Client: The target is a YqcC family protein from Oceanospirillales.

Target sequence: MTTGRNHISMLLVDLRVEMERLDLWSEHYPSEEAMASVEPFAVDTMDLEQWLQFFFIARLQAILDAQAPLPASCEIAPYAEQRFQDRADTTNLIRIIQKIDAAVTESK

Starting minibinder: DEEAAALFGAPSAGGDGYYYYQNRMLRLVVRLIRRYDRELGNKMRRAYERARRETERALEAFRRGRISMKTLIARLLDIAEKLRKAREAAQ

Co-folded model of the target and the binder:
């Protein structure tokens, strides 16, 4: 139980490090309107990497910090695979995302 | 909590969650096509037509069993992203 959450926390660190390596980590915060999106992945207002940085990592870390219930499932990898299909240097990024999907889904 | 689960992907492996999520994504794509037709006129016409064709092809491929629900959802997300980027380029 606690080991599974620690694993997820380490995977979030891995995700941030890899995003930084790939130059996908931004200092520019999305507009208030973009952050107010109610659509899945905020796909109507931001790119997947912005959603990962400003929604996903922040929110999942807050859930872990509060020891709150994890989401019932996590299925980012299919969209990430489609999003980055033409960018060959994202193989490790996709692998990390696949691990996060699995770890969240299994940690019920 | 249901909204949080939907934001992280399909809420369950039981099939019904994927069906709900598929419908939500399809409705999003349709809404984006309608909204952009009204707001941007002819600058967006080809992007809207392409999005309609890609959506219909993805749905048909899914109905025929050629692609999974996960692949269908990913393609619908890609279509929504392309419409957003086309709007950004047209402004």
């Amino acid at each position: 139980m606690t080991t599974g959450r620690n694993h997820i926390s380490m995977l979030l660190v891995d995700l941030r490090v890899e995003m930084e390596r790939l130059d996908l980590w931004s200092e520019h915060y999305p507009s208030e309107e973009a952050m107010a999106s109610v659509e899945p992945f905020a796909v109507d207002t931001m790119d997947l990497e912005q959603w990962l940085q400003f929604f996903f990592i922040a929110r999942l870390q807050a859930i872990l910090d509060a020891q709150a219930p994890l989401p019932a499932s996590c299925e980012i990898a299919p969209y990430a695979e489609q999003r980055f299909q033409d960018r060959a240097d994202t193989t490790n990024l996709i692998r990390i995302i696949q691990k996060i999907d699995a770890a969240v889904t299994e940690s019920k | 909590d249901e909204e949080a689960a939907a934001l992280f992907g399909a809420p369950s492996a039981g099939g019904d969650g994927y069906y709900y999520y598929q419908n939500r994504m399809l409705r999003l794509v349709v809404r984006l096509i309608r909204r952009y037709d009204r707001e941007l006129g002819n600058k967006m016409r080809r992007a809207y037509e392409r999005a309609r064709r890609e959506t219909e092809r993805a749905l048909e491929a899914f109905r025929r069993g050629r692609i999974s629900m996960k692949t269908l959802i990913a393609r619908l997300l890609d279509i929504a992203e392309k419409l957003r980027k086309a709007r950004e380029a047209a402004q």

Consultant: Every structure and binding outcome here is a prediction, and none comes from measurement.

Client: The first step is A5L/Y21L/R24K/L28K. Binder Tyr21 and Arg24 rest on target Pro40, Arg24 hydrogen-bonds to the target's Val38 backbone, Leu28 meets target Glu39, and Ala5 has no lasting contact. Is binding enhanced?

Consultant: No, predicted binding is greatly diminished, with no reliable placement. Losing the hold around target Pro40 may be responsible, but no replacement is isolated.

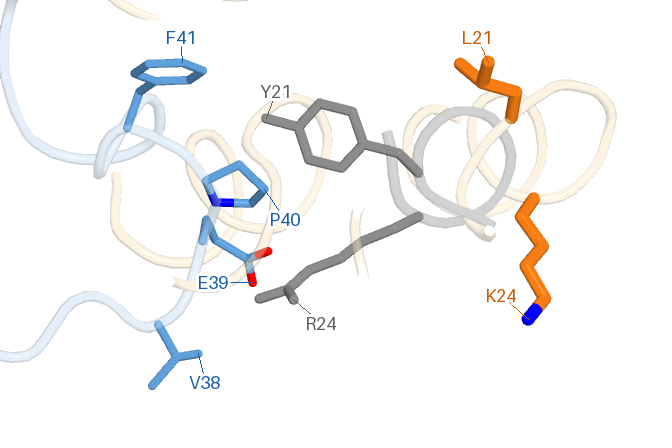
Y21L/R24K overlaid on the earlier pose near target Val38 to Phe41, with old side chains gray, new ones orange and target residues blue. Each close-up shows one of several predicted models, with close polar atoms joined by dashes; the text goes by what most predictions agree on, which may be fewer bonds.

Client: Binder Leu7 only grazes target Trp51 and Arg59. Is the L7A variant a weaker or stronger partner?

Consultant: Much weaker, the prediction suggests, and its docking is uncertain. Such faint contacts do not explain the loss.

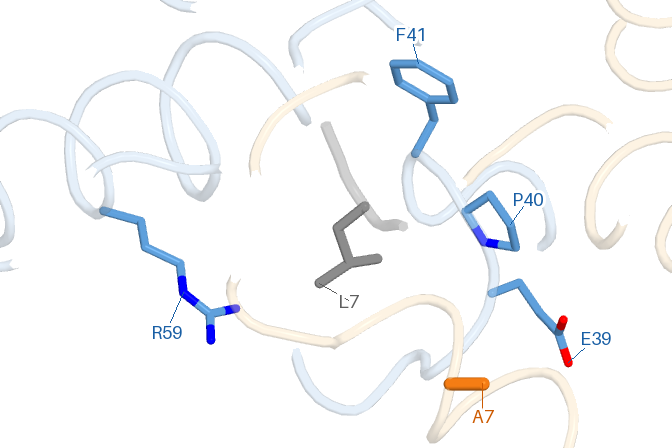
L7A overlaid on the earlier pose near target Pro40, Phe41 and Arg59.

Client: Does A6Y/L7A/A10I/D78L improve complementarity? Besides Leu7, it replaces binder Ala6, which brushes target Pro40; Ala10, whose backbone bonds to target Ser73; and Asp78, which meets target Gln82.

Consultant: Yes, predicted binding improves greatly, making this the incumbent. Binder Ile10 lies against target Phe41, Glu75 and Pro78, pairing backbones with Glu75. Leu78 contacts target Gln82 and Arg83, while Tyr6 and Ala7 have no stable partners. Added nonpolar packing plausibly helps, though the credit cannot be divided. L7A, harmful alone, is tolerated in this company.

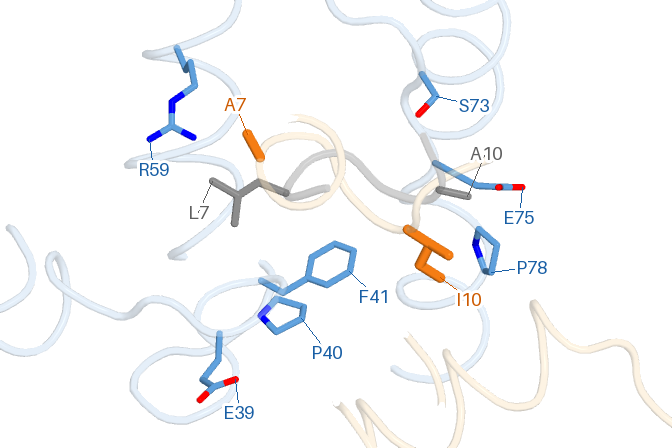
A10I/L7A near target Phe41, Arg59, Ser73, Glu75 and Pro78.

Client: Would L32M/K70E/A74G/R84H help or hurt? Binder Leu32 skims target Asp44, Lys70 salt-bridges target Glu75, and Ala74 touches target Pro78 and Gln82. Arg84 lies along the target loop, bonding to its Val43 and Met46 backbones and salt-bridging its Asp47.

Consultant: Hurt, badly, with no convincing complex predicted. Removing positive charges from beside acidic target residues is a likely cause.

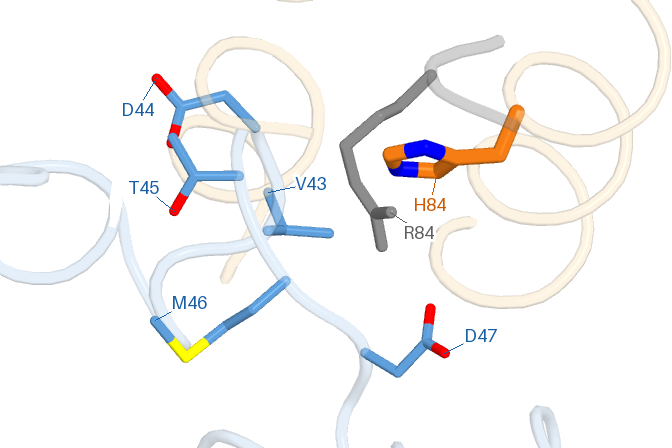
R84H overlaid on the earlier pose beside target Val43 to Asp47.

Client: Is binding enhanced by A74E alone, where the binder's alanine meets target Pro78 and Gln82?

Consultant: No, it is predicted to fall sharply, and no dependable pose emerges. A spot that suits a methyl group probably cannot accommodate a longer, charged side chain.

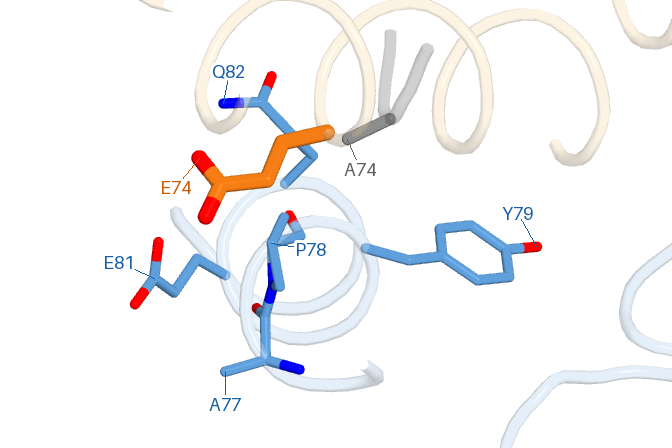
A74E overlaid on the earlier pose near target Pro78, Tyr79 and Gln82.

Client: I10V/L28A/A74S/L78M changes binder Ile10, on target Phe41, Glu75 and Pro78; Leu28, on target Glu39; and Ala74 and Leu78, both on target Gln82. Weaker or stronger?

Consultant: Far weaker in the model, and the binder shifts. Val10 meets target Cys74, Ala28 meets target Pro40, Ser74 bonds to the target's Pro78 and Tyr79 backbones, and Met78 adds target Tyr79. Binder Phe8 and position 10 both lose backbone pairing with target Glu75, which may outweigh these gains.

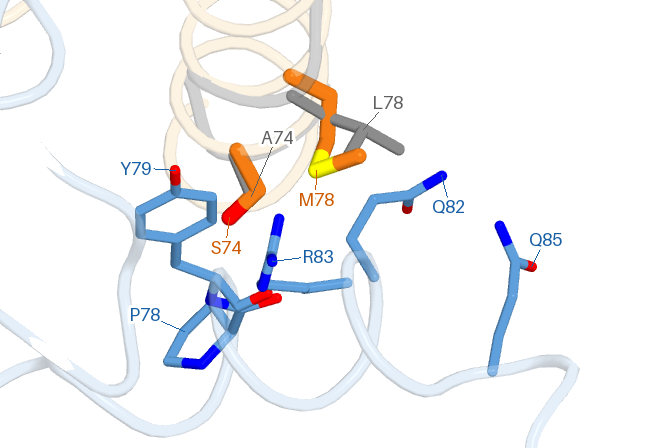
L78M/A74S near target Pro78, Tyr79, Gln82 and Arg83.

Client: Does I10S/D37K/N42H/I73R improve complementarity? Of these binder residues, only Ile10 holds the target, around its Glu75.

Consultant: No, predicted binding worsens. Ser10, Lys37 and His42 make no lasting contact, and Arg73 just grazes target Glu75. Binder Phe8 again loses its backbone bond there, suggesting that isoleucine helps seat the whole loop.

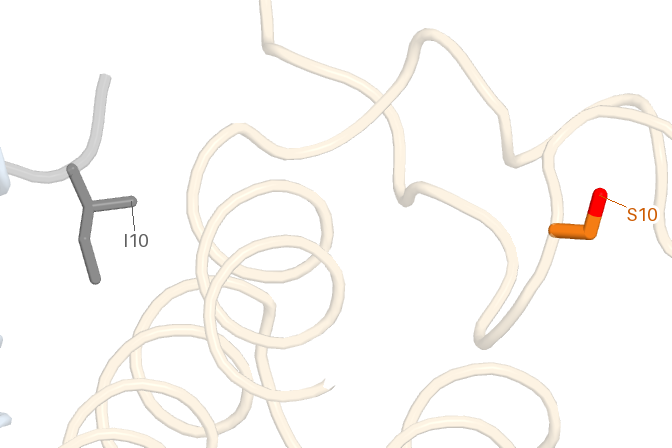
I10S with the old binder overlaid on the new pose and no target residue close enough to draw.

Client: Would A7S/I10A/L77F help or hurt? Binder Ala7 is free of the target, Ile10 holds the Glu75 patch, and Leu77 nestles against target Phe41, Val43 and Tyr79.

Consultant: Hurt considerably, by prediction, leaving no trustworthy placement. Alanine may give up loop packing while phenylalanine crowds the leucine's site.

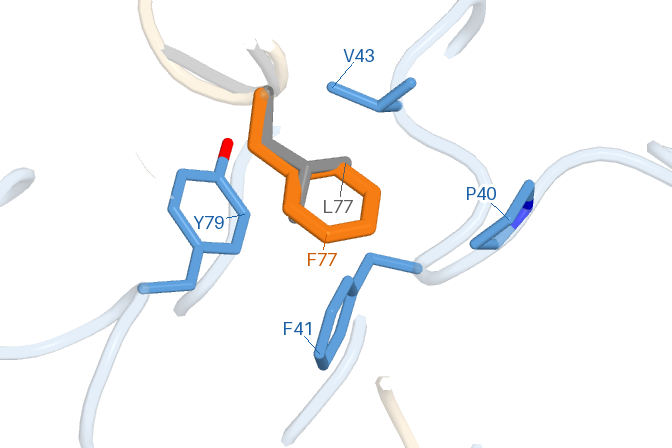
L77F near target Pro40, Phe41, Val43 and Tyr79.

Client: Binder Glu81 hydrogen-bonds to target Tyr79 and salt-bridges target Arg83, but sits near target Asp47. Is binding enhanced by E81H?

Consultant: Yes, predicted binding is enhanced, and this becomes the incumbent. His81 rests against target Asp47 and Arg83. Relieving repulsion between the acids seems worth more than the polar bonds surrendered.

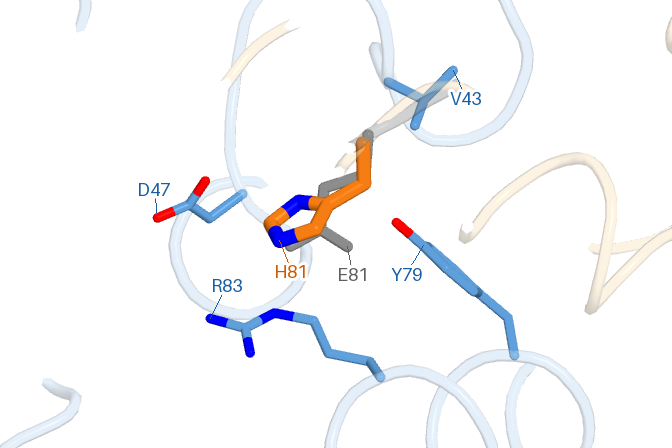
E81H near target Asp47, Tyr79 and Arg83.

Client: Binder Arg75 leans on target Gln82. Is R75T a weaker or stronger partner?

Consultant: Stronger, it appears from the model, so it carries forward. Thr75 hardly reaches Gln82, but binder Tyr6 gains target Pro71 and a backbone bond with target Ala72, and Phe8 gains target Phe55. The benefit may be indirect, since the local contact does not explain it.

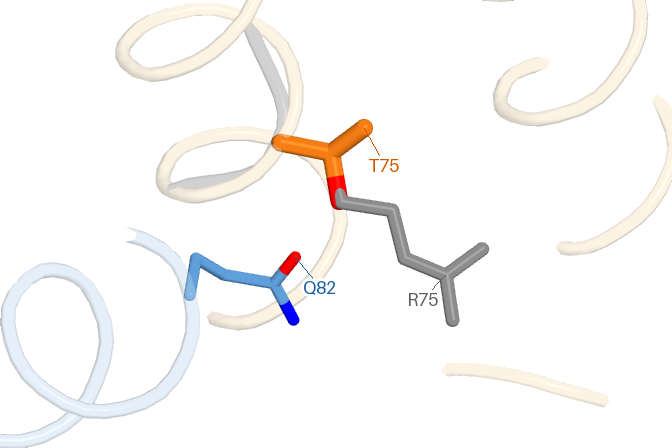
R75T beside target Gln82.

Client: Does E2L/Y6V/A7Q/A74Y improve complementarity? Binder Glu2 brushes target Pro69, Tyr6 engages target Ile63, Pro71 and Ala72, Ala7 meets target Ser73, and Ala74 now sits on target Pro78 and Tyr79.

Consultant: No, modelled binding worsens. Leu2 has no stable contact, Val6 loses Ile63, and Gln7 only skims Ser73. Tyr74 reaches target Phe41 and Glu75 while binder Ile10 loses both, so the large ring may displace the loop.

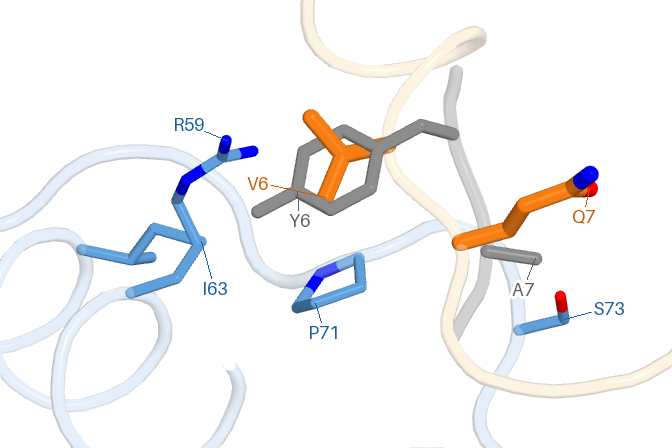
Y6V/A7Q near target Arg59, Ile63, Pro71 and Ser73.

Client: Y6Q/A74W/L77M/R84A replaces the same Tyr6 and Ala74, plus binder Leu77 on target Phe41, Val43 and Tyr79, and Arg84 on the target's Asp47 loop. Help or hurt?

Consultant: Hurt severely, with no credible arrangement predicted. Tryptophan's bulk and the loss of arginine's bonds are both plausible causes.

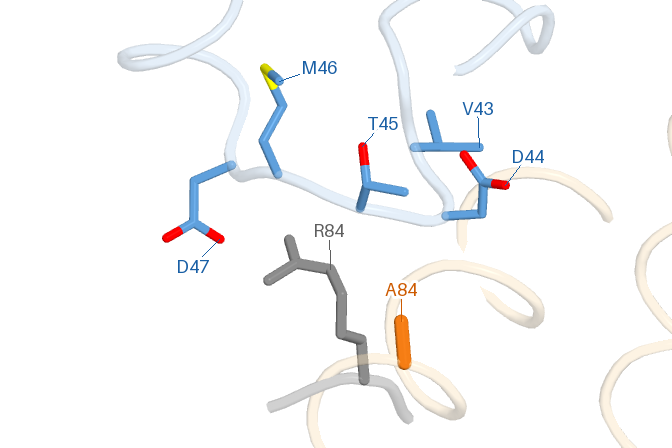
R84A beside target Val43 to Asp47.

Client: Is binding enhanced by F8Y/M69A/T75R? Binder Phe8 sits among target Trp51, Phe55, Phe56, Arg59, Leu60, Pro71 and Cys74, pairing backbones with target Ser73 and Glu75. Met69 has no regular contact, and Thr75 grazes target Gln82.

Consultant: Yes, enhanced in the prediction, giving a new incumbent. Tyr8 contacts target Phe56, Arg59, Ile63, Pro71 and Cys74 and keeps the Glu75 bond. Arg75 regains Gln82, and Ala69 stays uninvolved. Binder Tyr6 moves to target Pro40 and Phe41, and Ala7's backbone bonds to target Arg59. This rearrangement may supply the gain, since threonine was earlier preferred at 75.

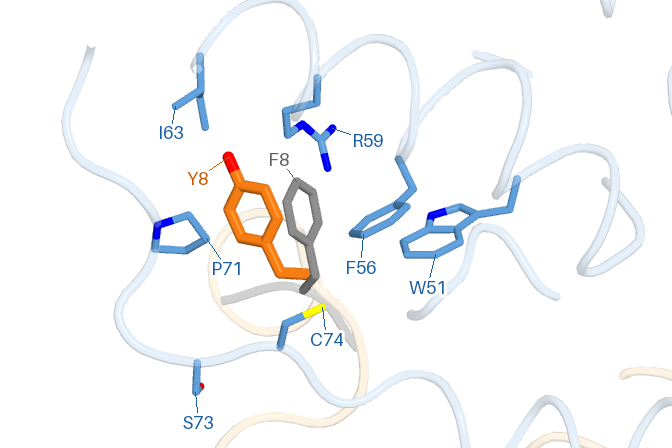
F8Y near target Phe56, Arg59, Ile63, Pro71 and Cys74.

Client: D1S/G17A/Q22L changes binder residues with no persistent target contact. Weaker or stronger?

Consultant: Apparently neither, as modelled, so the incumbent stays. The new residues also remain off the interface, and contact changes elsewhere seem to balance.

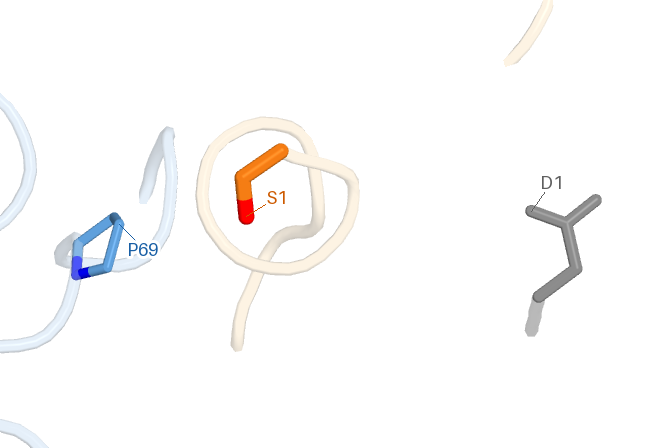
D1S near target Pro69, with the old binder overlaid on the new pose.

Client: Does Y8F/L28I/H81E improve complementarity? Binder Tyr8 occupies the target's Phe56 pocket, Leu28 touches target Glu39, and His81 meets target Asp47 and Arg83.

Consultant: No, predicted binding worsens greatly. Phe8 keeps the pocket and Ile28 adds target Pro40, but Glu81, despite recovering its polar bonds, again faces Asp47. That repulsion fits the earlier E81H result, though the other replacements may contribute.

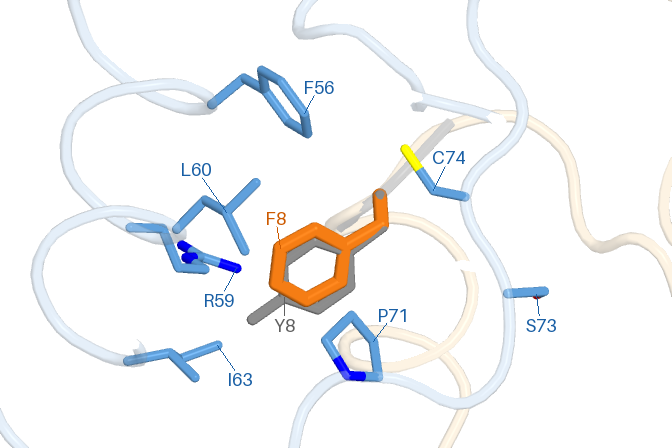
Y8F near target Phe56, Arg59, Leu60, Ile63 and Pro71.

Client: Binder Arg45 makes no sustained target contact. Would R45P help or hurt?

Consultant: Hurt, according to the prediction. Pro45 is also off the interface, but proline may disturb the binder's third helix. That could explain why binder Tyr6 leaves target Pro40 and Phe41, and binder Glu3 loses a salt bridge to target Arg59.

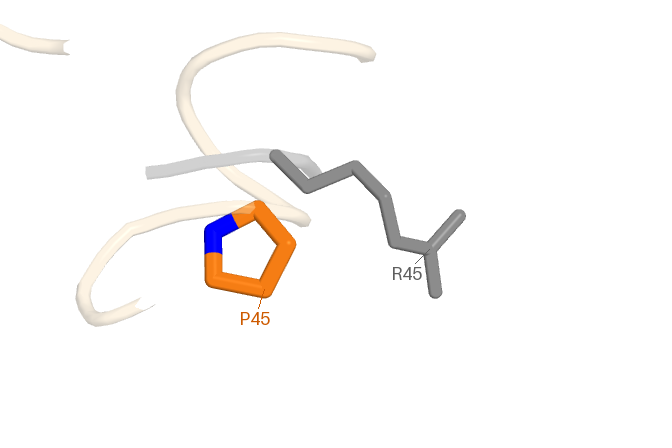
R45P, with no target residue near enough to draw.

Client: Is binding enhanced by A74V/L77M/L78H/R84M? Binder Ala74 and Leu77 share target Tyr79, Leu78 meets target Gln82, and Arg84 grips the target's Asp47 loop.

Consultant: No, computed binding is greatly diminished. Val74 adds Gln82, His78 hydrogen-bonds to it, and Met77 trades target Val43 for Pro40. Met84 still lies along the loop but lacks arginine's hydrogen bonds and salt bridge, suggesting that packing alone is insufficient there.

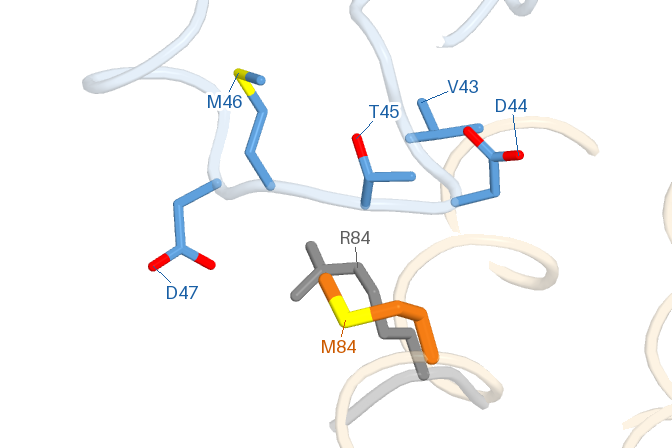
R84M beside target Val43 to Asp47.

Client: Binder Gln22 lies off the interface. Is Q22L alone weaker or stronger?

Consultant: Apparently neither in the prediction, and the incumbent remains. Leu22 finds no partner either. Binder Glu3 loses its bridge to target Arg59, so that bridge may matter little.

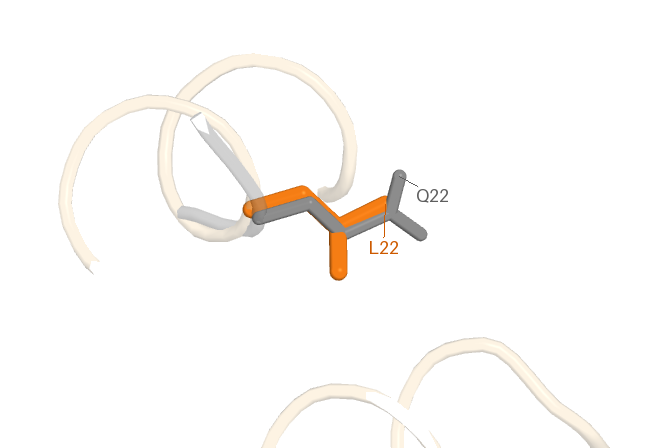
Q22L, with no target residue within drawing range.

Client: Does R31F/L78V/R84L/K85R improve complementarity? Binder Arg31 salt-bridges target Glu39, Leu78 touches target Gln82, and Arg84 and Lys85 pair with target Asp47.

Consultant: No, predicted binding worsens sharply, without a reliable pose. Swapping arginines for nonpolar residues probably deprives the acidic target loop of its partners.

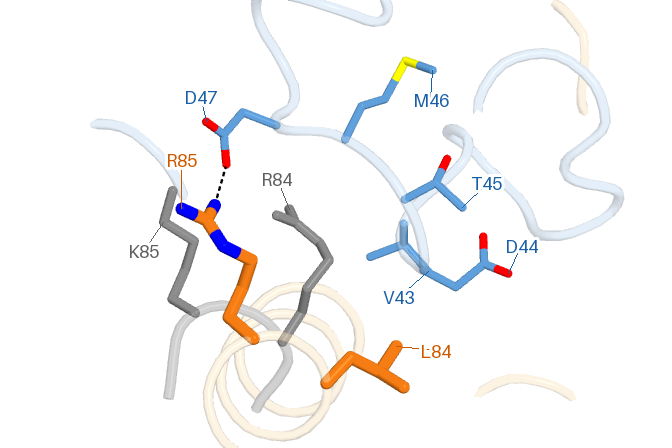
R84L/K85R beside target Val43 to Asp47.

Client: Which design is best overall?

Consultant: The incumbent carrying A6Y/L7A/F8Y/A10I/M69A/D78L/E81H, with position 75 back to arginine. It is predicted to bind far better than the start.

Final sequence: DEEAAYAYGIPSAGGDGYYYYQNRMLRLVVRLIRRYDRELGNKMRRAYERARRETERALEAFRRGRISAKTLIARLLLIAHKLRKAREAAQ

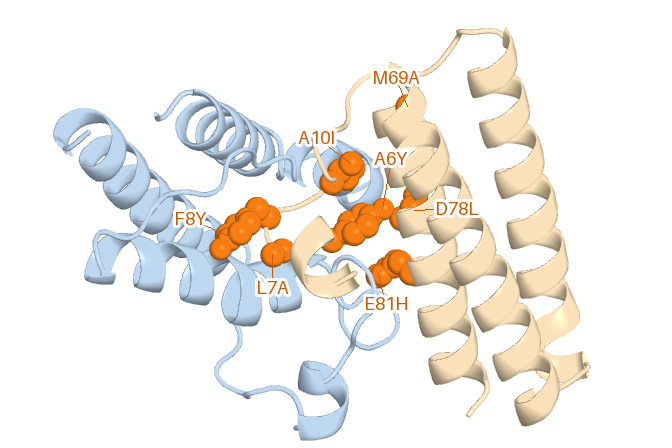
The final complex, with the target pale blue, the binder pale orange and side chains that differ from the start as orange spheres.

Client: What does this target want from a binder?

Consultant: The predictions favor an aromatic residue at binder position 8, against target Phe56, Arg59 and Pro71, and isoleucine at 10, against target Phe41 and Pro78. Both pair backbones with target Glu75. On the binder's fourth helix, they favor small Ala74, leucines at 77 and 78, and histidine over glutamate at 81.

Positive binder residues complete the modelled interface: Arg31 faces target Glu39, Lys70 faces target Glu75, and Arg84 and Lys85 face target Asp47, with Arg84 also bonding to that loop's backbone.

The predictions discourage acids at binder positions 74 and 81, and proline at helical position 45. Every variant that replaces Ile10, Ala74, Leu77 or Arg84 also fares worse, although most of that evidence comes from combined replacements.